# Fitting a minibinder to a helix of a MerR family regulator

How can a small protein cover a long, oily strip bordered by charged side chains? That is the problem posed by this site on a bacterial MerR family transcriptional regulator. The binder has 64 residues and meets the site with two helices.

Target sequence: MHFKLPELTKRYYSIGEVADIFDVNTSLLRYWEKEFPKLHPKKNNKGNRAYTPKDIEQIHLVFHLVKERGFTIEGARKKLRENADDVAQEAEVVNRLMSIRERLMKLKREL

Starting binder: SDMEFFGGIFQAFFDLAAEINRKKAKKEREAGDATAARVARQRAGFDRIKSLLQSFYRKVMLGQ

Co-folded model of the target and the binder:
């Protein structure tokens, strides 16, 4: 099943909340933070990561390349460095397709 | 490749639409005397979704 990014209404999200959004382990998010220069969530006064919607959008790009397109970490870094706008456009196409899928699944359940 | 990735996603959507169409046709046969208004609304809703998917396919896969 392909991923759809939900509406992001909060100013800050915990690492657990972000992991739930992407259906991944928090350890993977920590790993991506180390491997991707643009993933720099601030830490709150307790030392815990506090993700903004902008941070989550960056995670979404990495998720698309690594989890959906199957890029290696090195390949994903190169792609984001060279073609970030194309990656964002591709992720948005997938996101819109998942919305259409939800409408089809709703119709199927009503039958 | 990009064509392989998106092609696979669209194929899954077309298969789902075909399954919905078969299920709808089966329900219409089984109901026999189902209310025409409900059947028409479900058909119209499904047709609008199919049209949207086909338009999006042309834009993404065919550059139109």
């Amino acid at each position: 099943m392909h991923f759809k990014l939900p509406e992001l209404t909060k100013r800050y999200y915990s690492i657990g909340e972000v992991a739930d959004i992407f259906d991944v382990n928090t350890s993977l998010l920590r790993y991506w933070e180390k491997e991707f220069p643009k993933l720099h969530p601030k830490k709150n006064n307790k030392g815990n990561r506090a993700y903004t919607p902008k941070d989550i959008e960056q995670i979404h790009l990495v998720f698309h390349l690594v989890k959906e397109r199957g890029f290696t970490i090195e390949g994903a870094r190169k792609k984001l460095r060279e073609n970030a706008d194309d990656v964002a456009q591709e992720a948005e196409v997938v996101n819109r397709l998942m919305s259409i899928r939800e409408r089809l699944m709703k119709l199927k359940r009503e039958l | 490749s990009d064509m392989e990735f998106f092609g696979g996603i669209f194929q899954a959507f077309f298969d789902l639409a075909a399954e919905i169409n078969r299920k709808k046709a089966k329900k219409e046969r089984e109901a026999g005397d189902a209310t025409a208004a409900r059947v028409a609304r479900q058909r119209a809703g499904f047709d609008r979704i199919k049209s949207l998917l086909q338009s999006f396919y042309r834009k993404v896969m065919l550059g139109q």

All structures here are predicted, and every verdict on binding is computed from them rather than measured. Each round applies one or two swaps to the running best, initially the starting binder. Swaps always name binder positions.

## Along the target's C-terminal end

Round 1. Binder Lys23 touches target Leu111, and binder Phe46 rests against target Leu104 and Leu107. Does K23I with F46I gain or lose predicted affinity?

Result: It loses predicted affinity. The variant cannot be placed reliably on the target, and neither swap can be blamed alone.

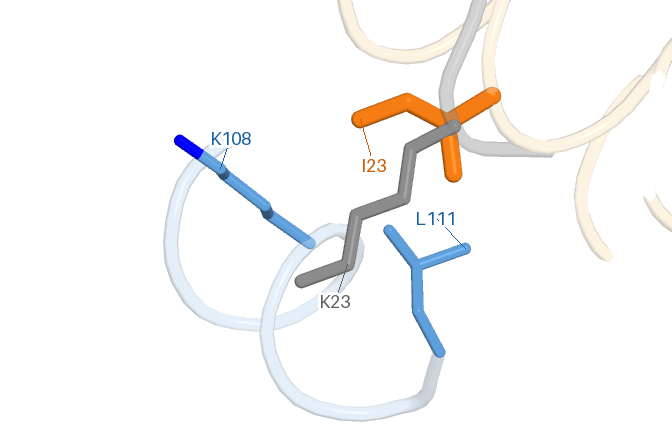
K23I beside target Lys108 and Leu111, with the old side chain gray, the new one orange and target residues blue. Throughout, dashed lines are the polar contacts of just the one model drawn; the description keeps to bonds found in a majority of the models.

Round 2. Binder Leu16 lies against target Leu104 and Met105, while binder Lys24 meets target Leu111. With L16F and K24R, would the binder hold on more firmly?

Result: No, less firmly, according to the prediction. No trustworthy pose emerges. The phenylalanine ring may be too bulky, but arginine could also contribute.

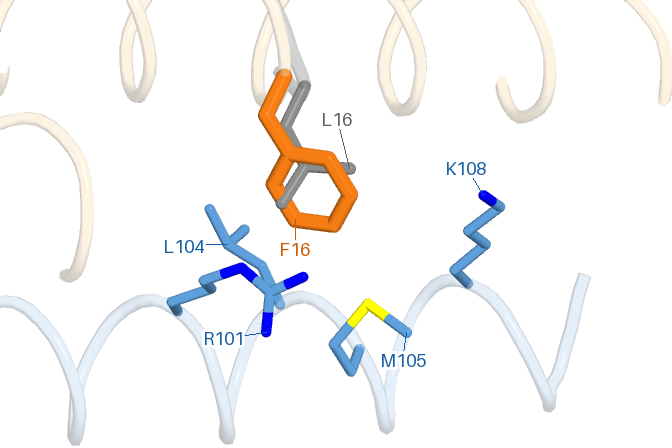
L16F near target Arg101, Leu104, Met105 and Lys108.

Round 3. Binder Ile20 sits among target Leu104, Leu107 and Lys108. Would I20T hurt the binder's grip?

Result: Yes, it weakens predicted binding. The new contacts are uncertain, but threonine's hydroxyl probably suits this largely nonpolar patch poorly.

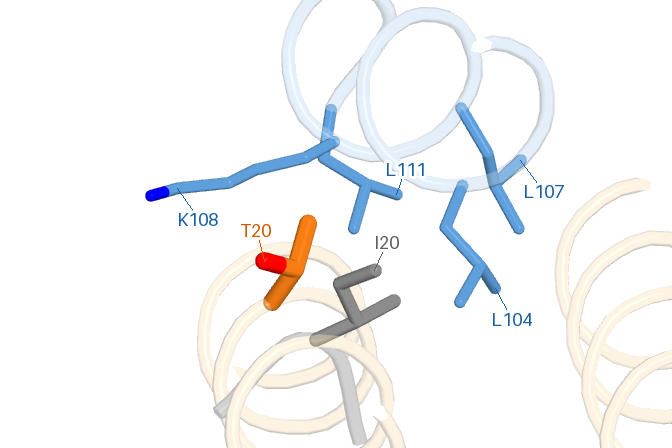
I20T overlaid on the earlier design's pose, with target Leu104, Leu107, Lys108 and Leu111.

Round 4. Would L16V, replacing the leucine against target Leu104 and Met105, bind less well than the running best?

Result: Yes, it is predicted to bind less well, with no dependable pose. Valine is shorter and less comfortable in a helix, so leucine's reach and shape may both matter. The starting binder remains the running best.

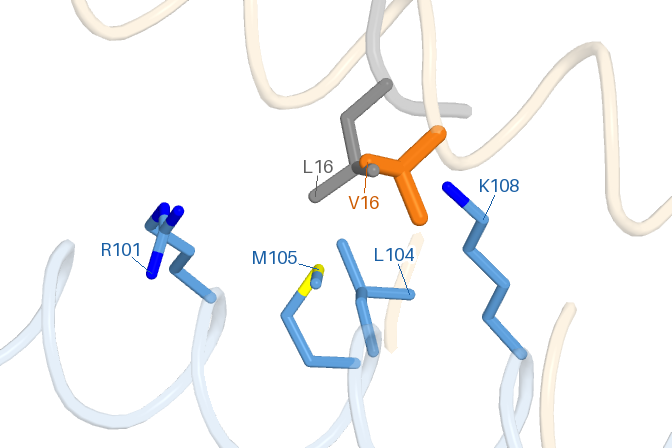
L16V facing target Arg101, Leu104, Met105 and Lys108.

## The two ends of the strip

Round 5. Binder Phe6 covers target Glu90, Val93 and Val94. What would you expect from F6L?

Result: Expect stronger binding, probably, and F6L is carried forward. Leu6 itself keeps only target Glu90, but binder Asp2 gains a salt bridge to target Lys79, and binder Phe5 and Ile9 reach target Glu90 and Met1, respectively. Binder Phe13 loses target Ile100, and binder Lys24 slips from target Leu111. The smaller side chain may let its neighbors settle more favorably.

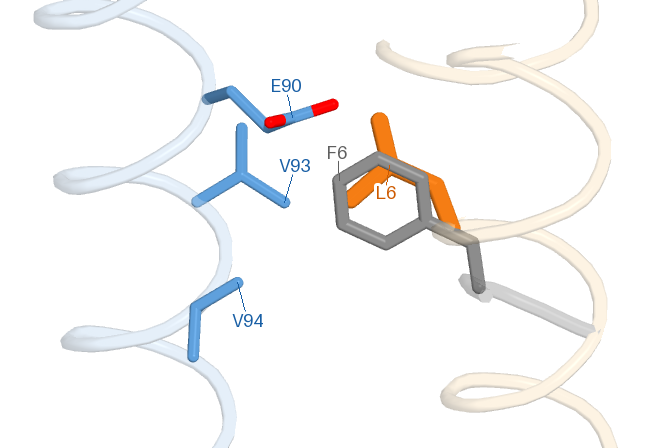
F6L beside target Glu90, Val93 and Val94.

Round 6. Binder Leu6 now leans on target Glu90. Is L6P predicted to improve on the running best?

Result: No, it is a large predicted step backward, and the binder's placement becomes uncertain. Proline lacks the backbone hydrogen needed for helical hydrogen bonding and probably distorts the first helix.

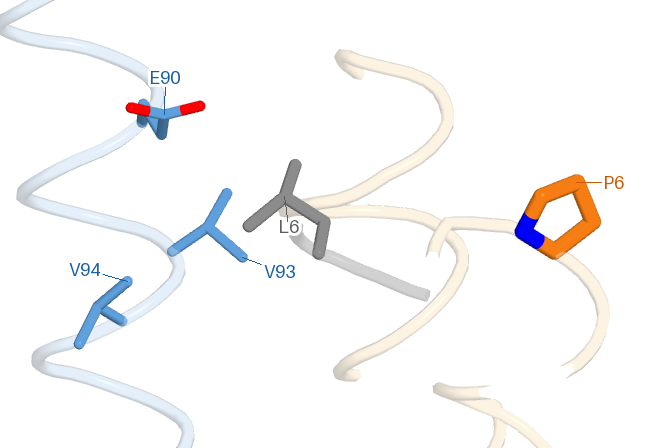
L6P overlaid on the earlier design's pose, with target Glu90, Val93 and Val94.

Round 7. Binder Lys24 only grazes target Leu111. Does K24I gain or lose predicted affinity?

Result: It makes a large gain in predicted affinity, and K24I joins F6L in the running best. Ile24 settles against target Leu111, as do binder Lys23 and Gln42. Binder Leu53 picks up target Ile100, although binder Phe46 loses target Leu107. A branched hydrocarbon probably covers the target's terminal leucine better than a flexible, charged lysine does.

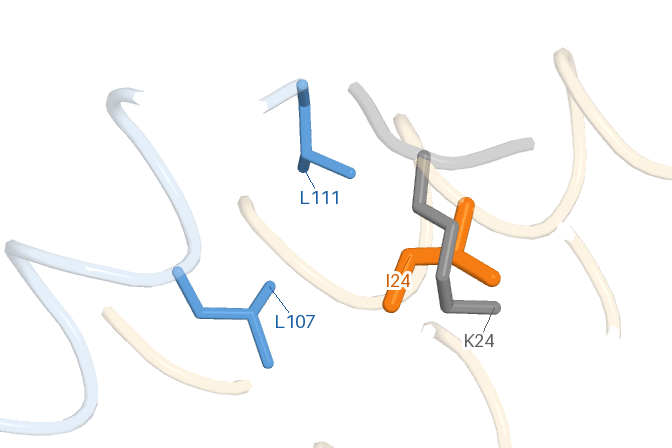
K24I near target Leu107 and Leu111.

## The middle of the strip and its flanks

Round 8. Binder Ile49, on the second helix, contacts target Arg103 and Leu104. Would I49W give a firmer hold?

Result: No, the modelled hold is looser. Trp49 keeps target Arg103 but trades Leu104 for Ile100, which binder Leu53 no longer touches. The large ring seems to displace useful packing.

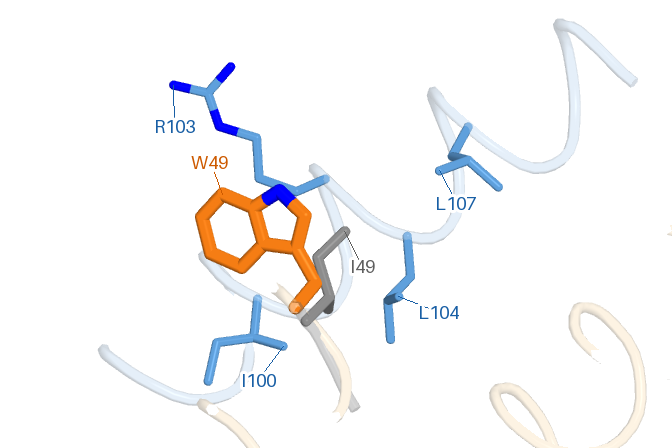
I49W among target Ile100, Arg103, Leu104 and Leu107.

Round 9. Binder Ile9 touches target Met1 and Leu97, and binder Ile24 covers target Leu111. Would I9F with I24L hurt the grip?

Result: Yes, computed binding weakens. Phe9 meets target Val94, Leu97 and Met98 but leaves Met1. Leu24 retains target Leu111, while binder Lys23 and Gln42 lose it. Either rearrangement could be responsible.

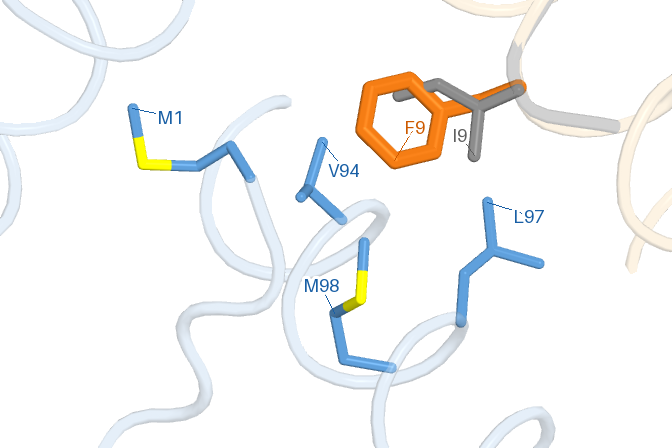
I9F with target Met1, Val94, Leu97 and Met98.

Round 10. Binder Phe10 rests on target Leu97, and binder Phe13 spans target Leu97, Met98 and Arg101. Would F10T with F13W bind less well?

Result: Yes, far less well in the prediction. Trp13 keeps those partners and adds a hydrogen bond to the backbone of target Leu97, but Thr10 hardly reaches that residue. Binder Phe5 also loses target Glu90. Lost nonpolar cover may outweigh the new bond, though the swaps are not tested separately.

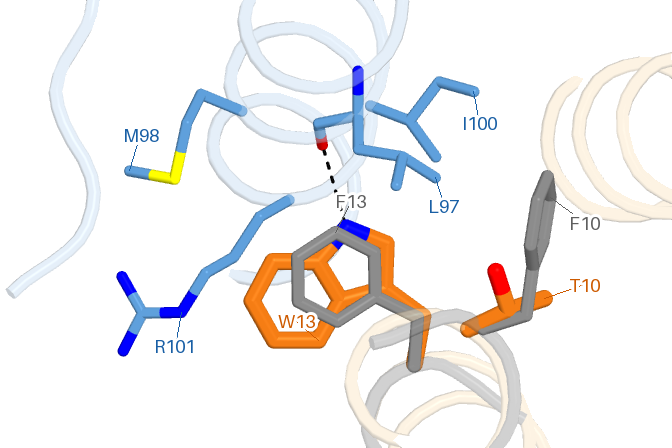
F13W and F10T beside target Leu97, Met98, Ile100 and Arg101.

Round 11. In the running best, binder Leu6 touches target Glu90 and Val93, and binder Val60 shares that valine. What would you expect from L6T with V60F?

Result: Expect weaker binding, most likely. Phe60 still meets target Val93, but Thr6 keeps only target Glu90. Binder Phe5 and Leu53 lose target Val94 and Ile100, respectively. Polarity at position 6 or bulk at position 60 may loosen the fit.

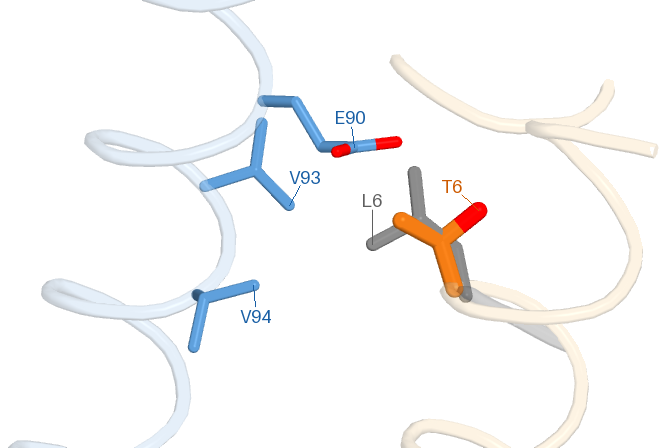
L6T near target Glu90, Val93 and Val94.

Round 12. Binder Ile20 now lies against target Leu104 and Lys108. Is I20V predicted to be an improvement?

Result: No, the two are predicted to be roughly equal, so Ile20 stays. Val20 touches target Leu107 and Lys108. Binder Gln42 and Phe46 also reach that leucine, and binder Lys23 that lysine. Since valine resembles threonine in shape, the earlier loss with I20T probably reflects polarity more than size.

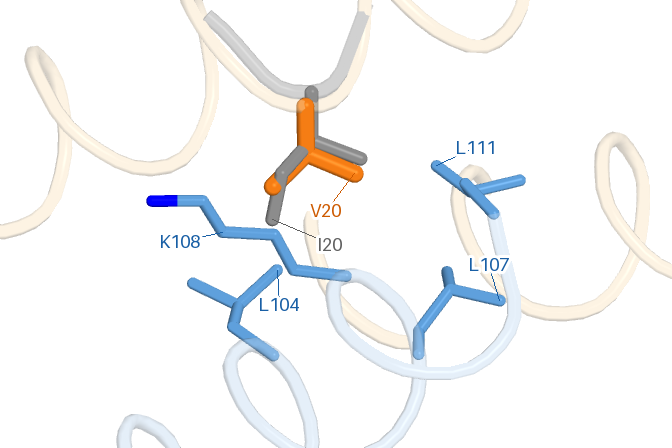
I20V among target Leu104, Leu107, Lys108 and Leu111.

## Where the strip meets its charged borders

Round 13. Binder Leu6 contacts target Glu90 and Val93, and binder Leu53 contacts target Ile100. Would L6F with L53W hold the target more firmly?

Result: No, less firmly in the model. Phe6 adds target Val94 and Trp53 keeps target Ile100, but binder Phe5 loses target Glu90. This agrees with the earlier preference for leucine at position 6, although tryptophan may share the blame.

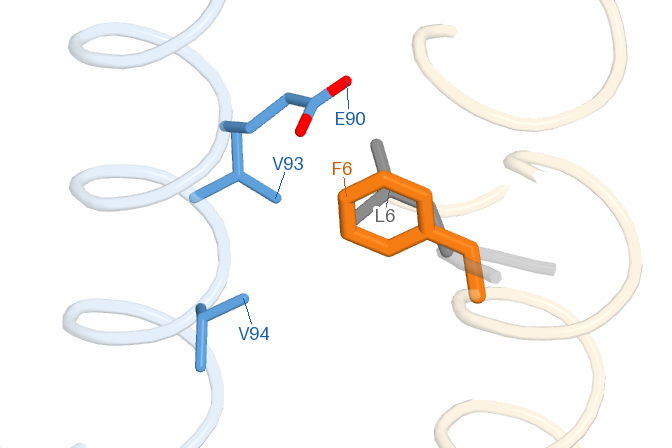
L6F facing target Glu90, Val93 and Val94.

Round 14. Binder Phe5 nestles among target Met1, His64, Arg69, Glu90 and Val94. Would F5N hurt the grip?

Result: Yes, it greatly weakens predicted binding. Asn5 makes no lasting contact, and binder Leu6, Ile9 and Phe13 lose target Glu90, Leu97 and Met98, respectively. New contacts with target Ile100 and Leu107 do not compensate. A small polar amide probably cannot fill the space the ring occupies.

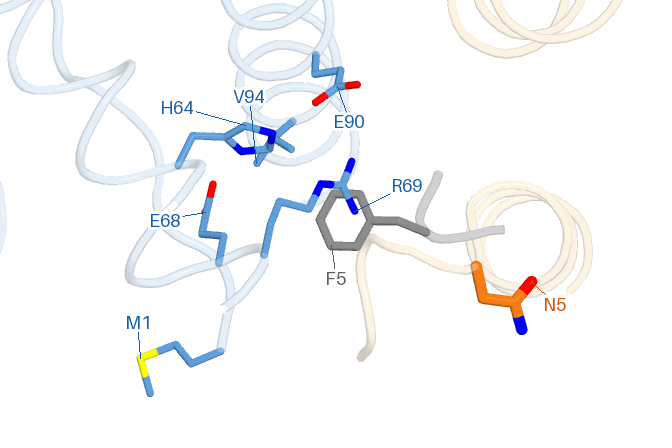
F5N amid target Met1, His64, Glu68, Arg69, Glu90 and Val94.

Round 15. Binder Glu19 forms a salt bridge with target Lys108, while binder Gly45 scarcely reaches target Leu107. Would E19D with G45Y bind less well?

Result: No, it is predicted to bind about as well, and neither swap is kept. Asp19 preserves the salt bridge. Tyr45 meets target Leu107, as do binder Ile20, Gln42 and Phe46, with Gln42 leaving target Leu111. The contacts do not explain why this extra packing brings no net gain.

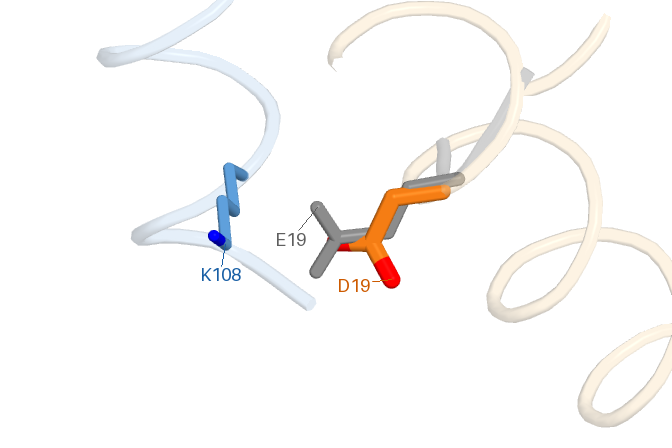
E19D beside target Lys108.

Round 16. What would you expect from F5I, which replaces the ring lying among target Met1, His64, Arg69, Glu90 and Val94?

Result: Expect much weaker binding. No convincing bound arrangement emerges. Together with F5N, this suggests that being nonpolar is not enough here, and that the ring's size and flat shape matter.

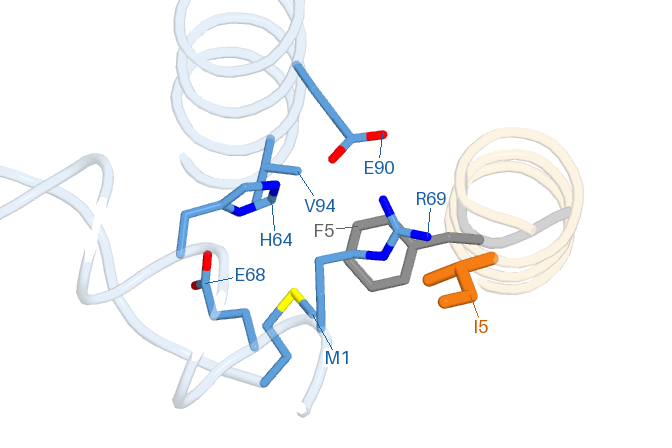
F5I overlaid on the earlier design's pose, with target Met1, His64, Glu68, Arg69, Glu90 and Val94.

Round 17. Binder Phe13 spans target Leu97, Met98 and Arg101, while binder Leu52 just brushes target Arg103. Is F13L with L52D predicted to be an improvement?

Result: Yes, predicted binding improves, and both swaps are kept. Asp52 forms a salt bridge with target Arg103. Leu13 retains target Leu97 and Arg101 but releases Met98, and binder Ile9 gains target Val94. The charge pair is a plausible cause, but its effect cannot be separated from that of F13L.

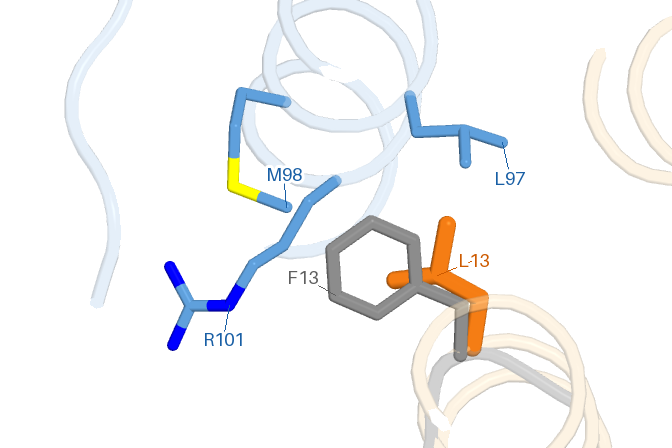
F13L near target Leu97, Met98 and Arg101.

## The whole interface

The overall best design carries F6L, F13L, K24I and L52D. It is predicted to bind far better than the start, with a confidently modelled interface.

Final binder: SDMEFLGGIFQALFDLAAEINRKIAKKEREAGDATAARVARQRAGFDRIKSDLQSFYRKVMLGQ

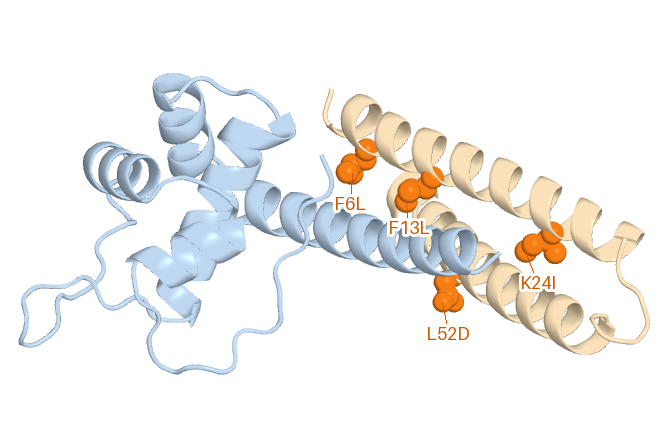
The final complex, with the target pale blue, the binder pale orange and side chains that differ from the start as orange spheres.

What does this target want from a binder? The predictions favor well-fitted nonpolar cover along the strip, secured at both ends. At one end, binder position 5 favors an aromatic ring near target His64, Arg69 and Val94, with leucine beside it at position 6. At the other, binder position 24 favors isoleucine against target Leu111. In between, the binder does best with leucine at 16, isoleucine or valine at 20 and isoleucine at 49.

Less certainly, the predictions favor binder Phe10 and Leu13 over target Leu97, and acidic side chains at binder positions 19 and 52 facing target Lys108 and Arg103. They argue against removing the binder's ring at 5, and against proline at 6, valine at 16, threonine at 20 or tryptophan at 49.